The target is 8-oxo-dGTP diphosphatase from Clostridia.

Target sequence: MKKEVFVSAGLIFENGKVFATRRGACKYPYVAHKYEFPGGKIERGESAQDCVKRELKEELDMDVKVGSLFAVERFEYPDFIINLSVYECERLSDFTLKEHEECAFFSPSELNESEFAPADKEILATIKRVFGE

Starting nanobody, numbered sequentially along its chain: QVQLQESGGGLVQAGGSLRLSCAASGSNSRISAAGWYRQAPGKEREFVAGILSNGNSRYADSVKGRFTISRDNDTVYLQMNSLKPEDTAVYYCAAYILDYDVGVITDDYWGQGTQVTVSS

Modelled complex:
């Protein structure tokens, strides 16, 4: 029986563009060096909203206001099942990469599924549909 | 279970206005993101406007300054002002909906379309 993980991530949309971060090396080759929405694993006793706020501070030194739930996805990877909750976030501060190898603001047309973690496929399609790209 | 219902289309003279509505129906539905597309006869479907739940929006260049997308919890609106004959098309609502009846699941939905005809 595959392990399930519960992850919360932030969708930051500014000036017509979506913020994403690129993972470095990791033990799962299917997500290594892929872009993703920044976030992390929900800890015991923590809400999904508090998780995304904590993770963005830890990973990026970024303060955010957490808004509405944007999307929920359940995706089966070879080694685990990810339960991903994505929240709209308003960035309140500058930020600095602390863990990721790259970051960028993408227009919806620049969101390339092959460059993103497989679990994000449906979220990317939704963003493109909503914003015409 | 969850359905999108479009309304507000019709015939209007050039320079006129119409307001389109798109509502999600279902006991525990919420629109997380939504947009409007249009398709004129013999043309490809094209993006018109999109909006997130926090109000962030985006417009096609051809409608900027004339159209305004807005929303409340269950309904998305498209205010169309200064209409031109080239705005004649079937307008489609698309929405990304949270369906609380089957858990927190996000799916894409499309309306059946509403005709807008702008006469000169």

All structures and outcomes here are computed predictions, untested by experiment.

## Round 1: Ser32Arg

The binder's Ser32, in CDR1, hydrogen-bonds to the backbone of target Phe70. With arginine there, predicted affinity decreases. The variant has no reliable placement on the target, perhaps because arginine is too long to make serine's close-range bond.

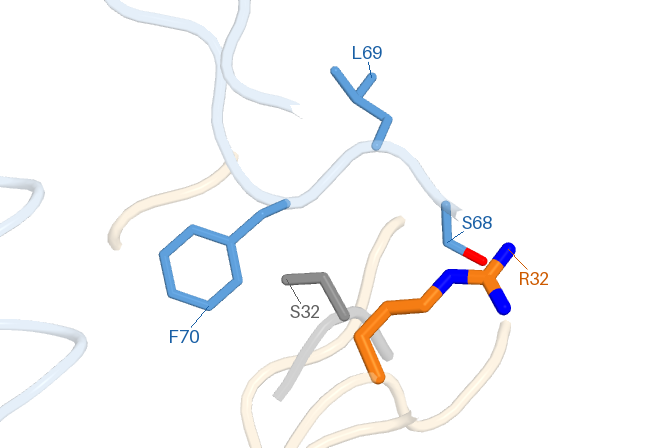
Ser32Arg beside target Ser68, Leu69 and Phe70, with the old side chain gray, the new one orange and target residues blue. In every panel, a dashed line is a polar contact in that particular model; only those that persist from model to model count as bonds in the text.

## Round 2: Gly50Val

Gly50, in the binder's CDR2, grazes target Val130 and Phe131. Valine decreases predicted affinity and leaves the binding mode uncertain. Although these neighbors are hydrophobic, there may be no room for a side chain.

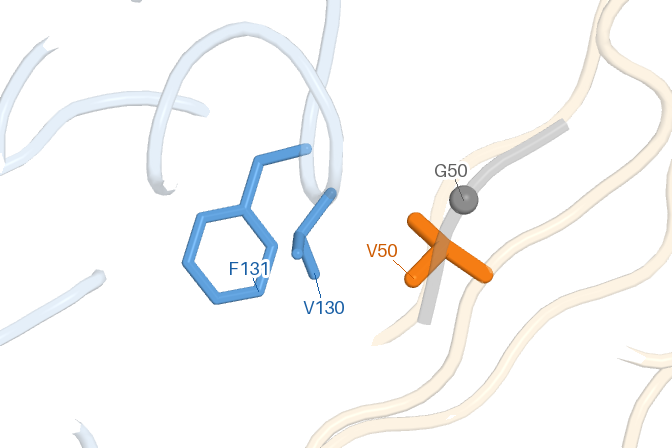
Gly50Val with target Val130 and Phe131.

## Round 3: Gly50Phe/Asn54Glu

Gly50 changes again, together with CDR2's Asn54, which rests against target Glu88 and hydrogen-bonds to it through both backbone and side chain. Predicted affinity decreases, and no dependable complex emerges. Phenylalanine could crowd the interface and glutamate could repel Glu88, but their effects cannot be separated.

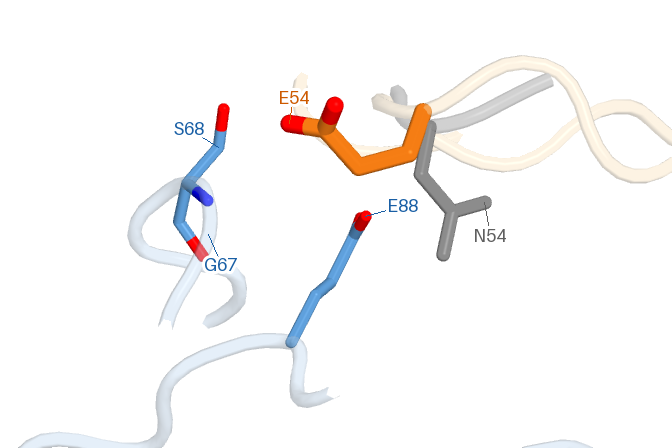
Asn54Glu, overlaid on the earlier design's pose, near target Gly67, Ser68 and Glu88.

## Round 4: Ser32Gly/Gly35Leu/Arg58Lys

Ser32 bonds to the target's Phe70 backbone, while Gly35 in CDR1 has no lasting target contact. Arg58, in CDR2, lies against target Phe131 and forms a salt bridge with Glu133. The combination brings a decrease in predicted affinity. Its position on the target is unresolved; losing the serine hydroxyl or adding bulk at 35 might be responsible, though no mutation is isolated.

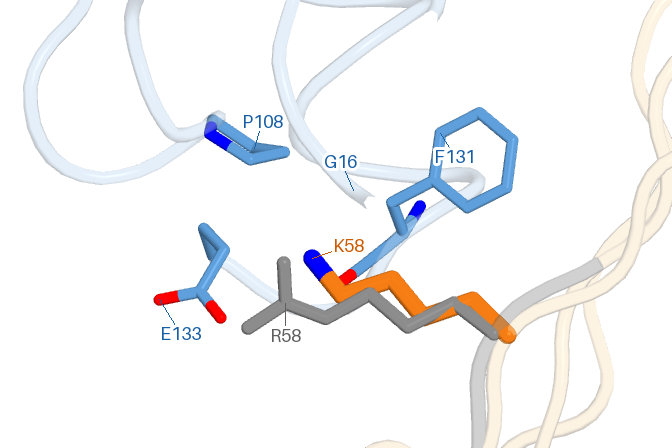
Arg58Lys, overlaid on the earlier design's pose, with target Gly16, Pro108, Phe131 and Glu133.

## Round 5: Ile105Thr

The binder's Ile105, in CDR3, makes no consistent contact with the target. Predicted affinity increases with threonine, and this design becomes the running best.

Thr105 only brushes target Val72. Elsewhere, binder Tyr96 gains packing against target Phe70, while Asn54 loses its packing and side-chain bond with Glu88. These contacts do not clearly explain the gain, though a polar residue may suit a position with so little target contact.

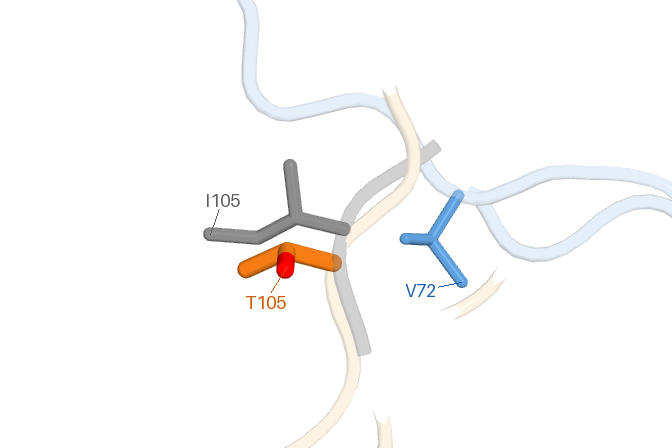
Ile105Thr near target Val72.

## Round 6: Ser32Val

In the running best, Ser32 both packs against target Phe70 and bonds to its backbone. Predicted affinity decreases sharply with valine, and the binder cannot be placed with confidence. Valine is compact but has no hydroxyl. Taken with arginine and glycine, this suggests the site needs both small size and a hydrogen-bonding group.

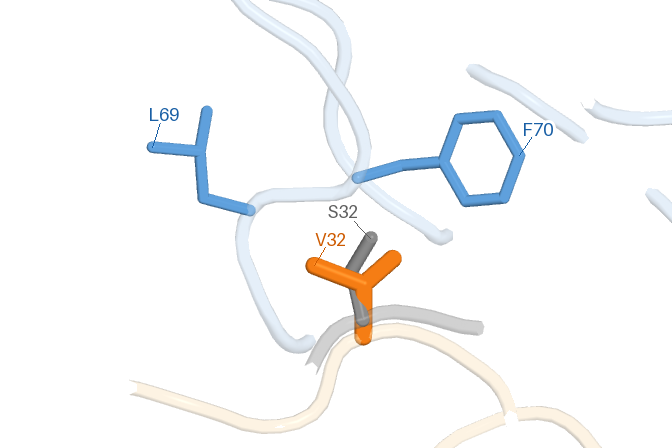
Ser32Val beside target Leu69 and Phe70.

## Round 7: Leu98Tyr

Leu98, in the binder's CDR3, makes a hydrophobic contact with target Leu69. Tyrosine causes a large decrease in predicted affinity. No trustworthy pose remains, possibly because a rigid ring with a polar tip fits poorly where leucine sat.

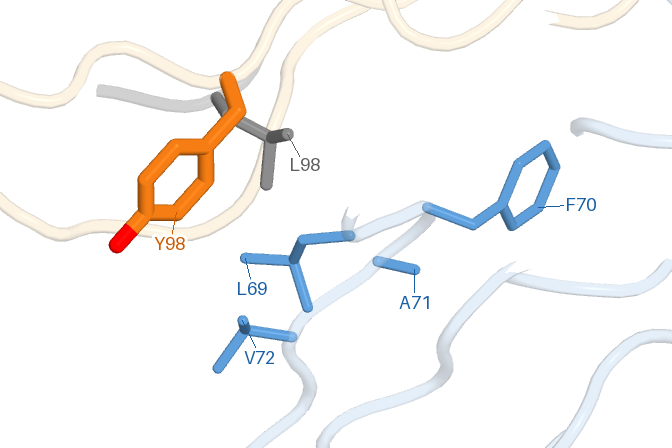
Leu98Tyr with target Leu69, Phe70, Ala71 and Val72.

## Round 8: Arg58Lys/Thr106Ser

Arg58 packs on target Phe131, bonds to its backbone and pairs with Glu133. Thr106, in CDR3, touches target Ala71 and bonds to the Val72 backbone. Together the mutations increase predicted affinity, and both join the running best.

Lys58 keeps the packing and salt bridge, and Ser106 keeps the Val72 bond. The Phe131 backbone bond, the Ala71 contact and Tyr96's packing on Phe70 disappear. Preserving the charge and hydroxyl may explain why the changes are tolerated, but not the improvement. Lys58 now seems an unlikely sole cause of round 4's decrease.

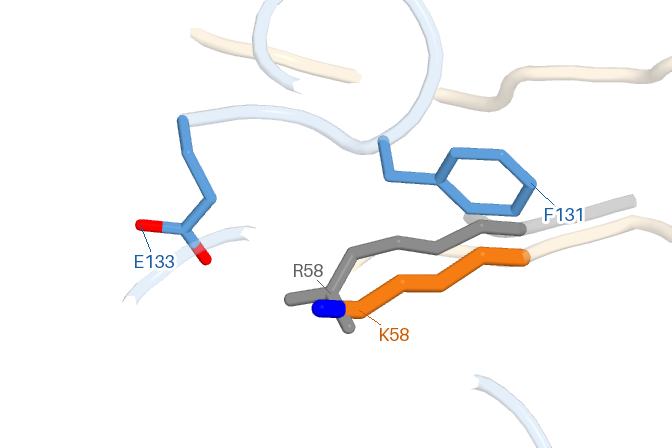
Arg58Lys with target Phe131 and Glu133.

## Round 9: Gly50Met/Ser106Gly

Gly50 lies just within reach of target Val130, and Ser106 bonds to the Val72 backbone. This time predicted affinity decreases steeply, with no well-defined complex. Either mutation could contribute: methionine may crowd position 50, as suspected for valine and phenylalanine, and glycine removes the hydroxyl at 106.

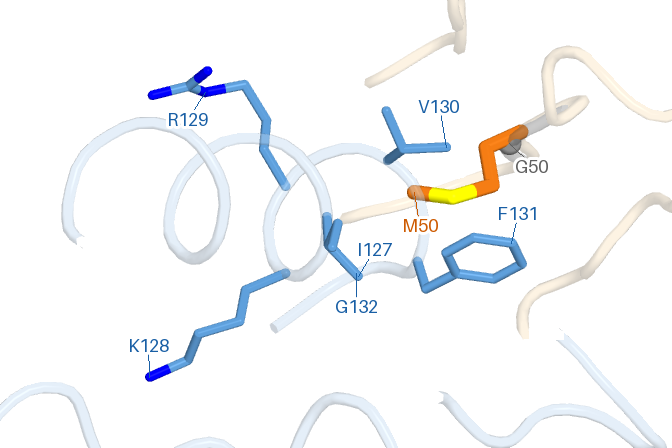
Gly50Met, overlaid on the earlier design's pose, beside target residues Ile127 through Gly132.

## Round 10: Lys58Asn/Ser106Tyr

Lys58 contacts target Phe131 and Glu133, while Ser106 holds the Val72 backbone. The result is a large decrease in predicted affinity.

Asn58 packs on Phe131 and bonds to its backbone, but loses the salt bridge. Tyr106 lies against target Ala71, Val72 and Thr126 without the backbone bond, and binder Leu52 gains contact with Phe70. The added packing apparently cannot replace the lost polar interactions, though which loss matters more is unknown.

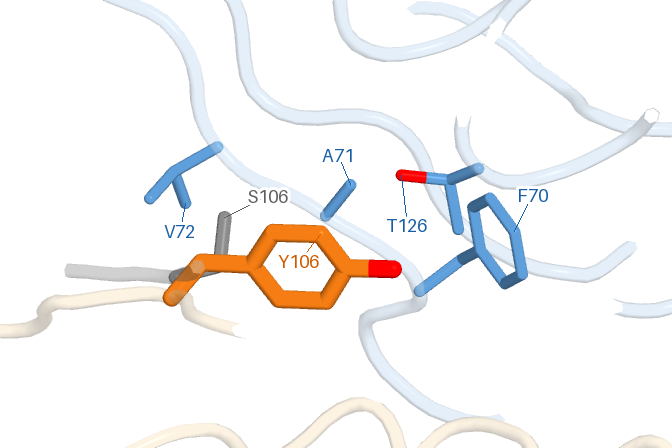
Ser106Tyr with target Phe70, Ala71, Val72 and Thr126.

## Round 11: Tyr96Trp/Tyr100Pro

In the binder's CDR3, Tyr96 packs against target Ala71 and Thr126, and Tyr100 skims Leu69. Predicted affinity decreases for the pair.

Trp96 leaves Ala71 and lies against target Thr126, Arg129 and Val130, while Pro100 grazes Val72. Binder Ala33, Tyr37 and Val104 lose packing, whereas Leu52, Asn54 and Lys58 gain contacts. The larger ring may shift the binder, or proline may reshape the loop.

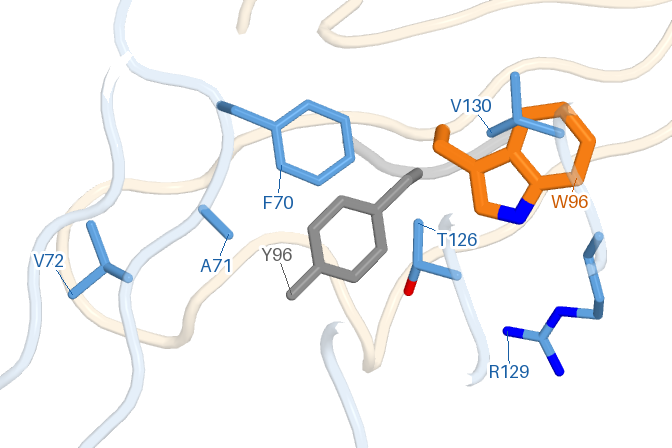
Tyr96Trp among target Phe70, Ala71, Val72, Thr126, Arg129 and Val130.

## Round 12: Tyr96Lys

Tyr96, still against target Ala71 and Thr126, now changes alone. Predicted affinity increases greatly, and Lys96 enters the running best.

Lysine keeps both contacts and adds a salt bridge to target Glu73, although binder Ala33 loses its packing on Val130. Its hydrocarbon stem probably substitutes for the ring while its charged tip reaches the acid, an interaction neither tyrosine nor tryptophan offers.

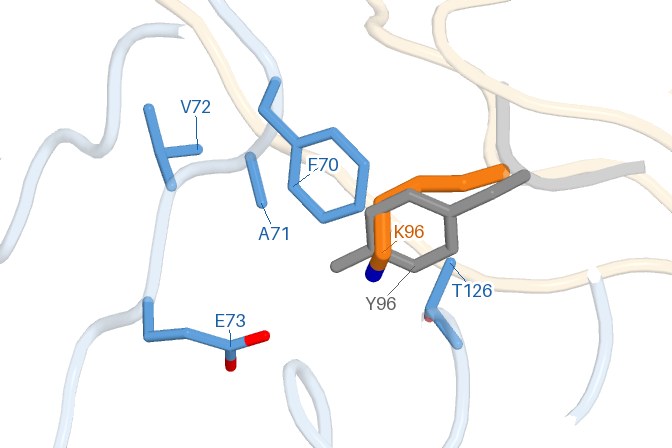
Tyr96Lys with target Phe70, Ala71, Val72, Glu73 and Thr126.

## Round 13: Leu52Arg

The binder's Leu52, in CDR2, nestles among target Phe13, Val130 and Phe131. With arginine, predicted affinity decreases markedly and the docking becomes unreliable. Burying a charge in this hydrophobic patch is probably costly.

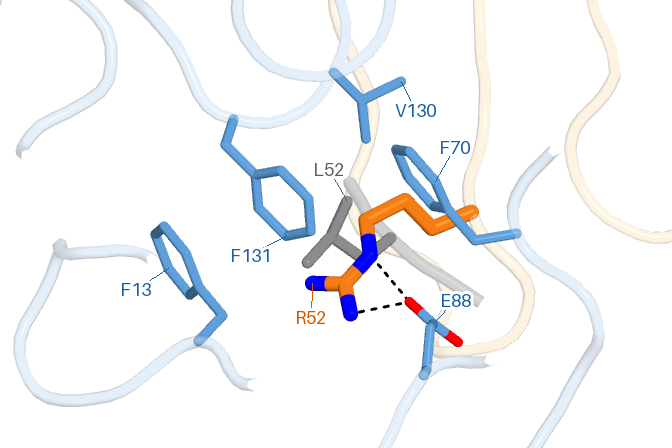
Leu52Arg with target Phe13, Phe70, Glu88, Val130 and Phe131.

## Round 14: Ser53Gly/Asn54Leu/Val102Arg

Ser53, in CDR2, bonds through its backbone to target Glu88, which Asn54 now scarcely contacts. Val102, in CDR3, has no regular target partner. Predicted affinity increases, and all three mutations are carried forward.

Gly53 retains the backbone bond. Leu54 makes its own backbone bond to Glu88 and packs against target Gly67, Glu88 and Cys89, while Arg102 finds no lasting contact. Binder Ala33 regains packing on Val130 as Phe47 loses it. Leucine's added packing, without the negative charge of round 3, is a plausible explanation but is not tested alone.

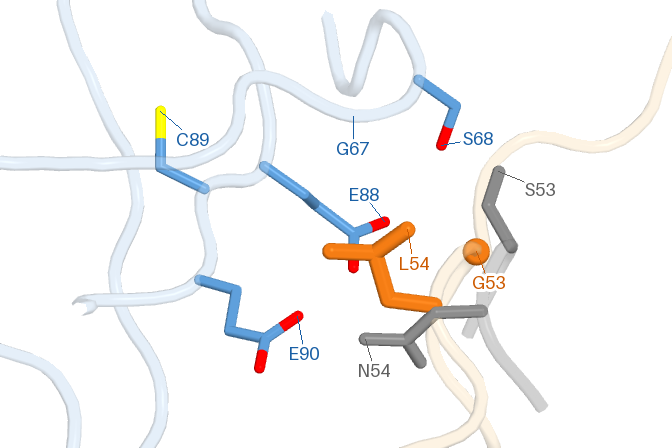
Asn54Leu and Ser53Gly with target Gly67, Ser68, Glu88, Cys89 and Glu90.

## Round 15: Ser57Thr

Ser57, in the binder's CDR2, lightly touches target Phe131. Predicted affinity is essentially unchanged, so the running best keeps serine. Threonine makes the same glancing contact, suggesting its extra methyl has little to engage.

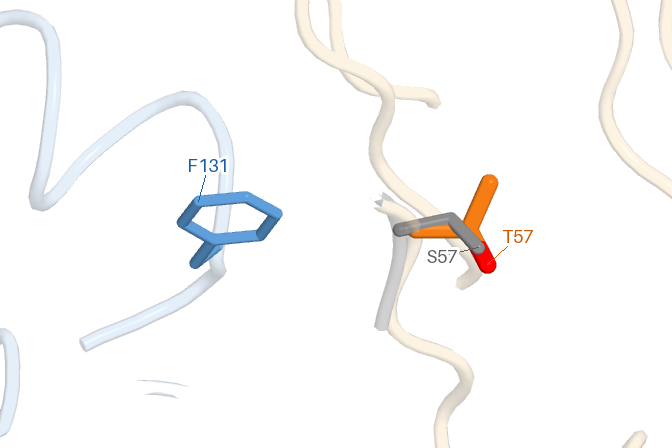
Ser57Thr near target Phe131.

## What the predictions favor

The best design comes from round 14 and carries Ser53Gly/Asn54Leu/Arg58Lys/Tyr96Lys/Val102Arg/Ile105Thr/Thr106Ser. Its predicted affinity is far above the starting design's, and its interface is modelled with confidence.

Final sequence: QVQLQESGGGLVQAGGSLRLSCAASGSNSRISAAGWYRQAPGKEREFVAGILGLGNSKYADSVKGRFTISRDNDTVYLQMNSLKPEDTAVYYCAAKILDYDRGVTSDDYWGQGTQVTVSS

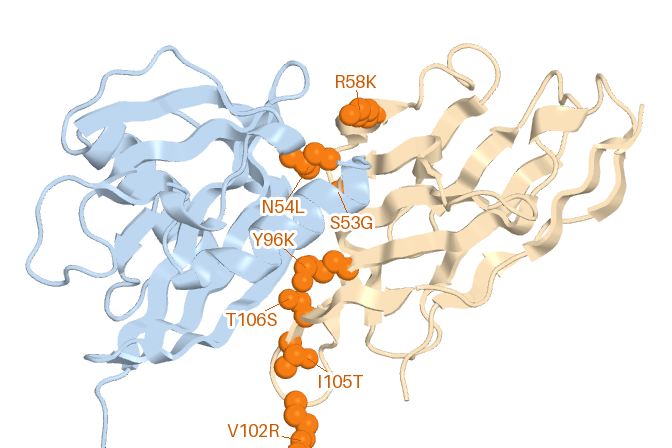
The final complex, with the target pale blue, the binder pale orange and side chains that differ from the start as orange spheres.

Along the target's Leu69 to Val72 stretch, the predictions favor small hydroxyl-bearing residues at binder positions 32 and 106, bonding to the Phe70 and Val72 backbones. Beside them, binder Leu98 and Val104 supply aliphatic packing.

The target's Phe13, Val130 and Phe131 form a hydrophobic patch, covered by binder Ala33, Phe47 and Leu52, with glycine preferred at 50. Target Glu88 takes backbone bonds from binder 53 and 54, where glycine and leucine suit the model.

Positive side chains are favored at binder 58, facing target Glu133, and at 96. Lys96 gives the clearest gain from a single mutation, although in the final model it hydrogen-bonds to target Thr126 and the Glu73 salt bridge is not seen. Target Arg129 is held by binder Asp108 and framework residues Tyr37 and Trp110, none of which was varied.

The predictions argue against a side chain at binder 50, replacing Ser32, arginine at 52 and tyrosine at 98. With less certainty, because these changes came in combinations, they also disfavor an acid at 54, tryptophan at 96, and giving up the charge at 58 or the small hydroxyl side chain at 106.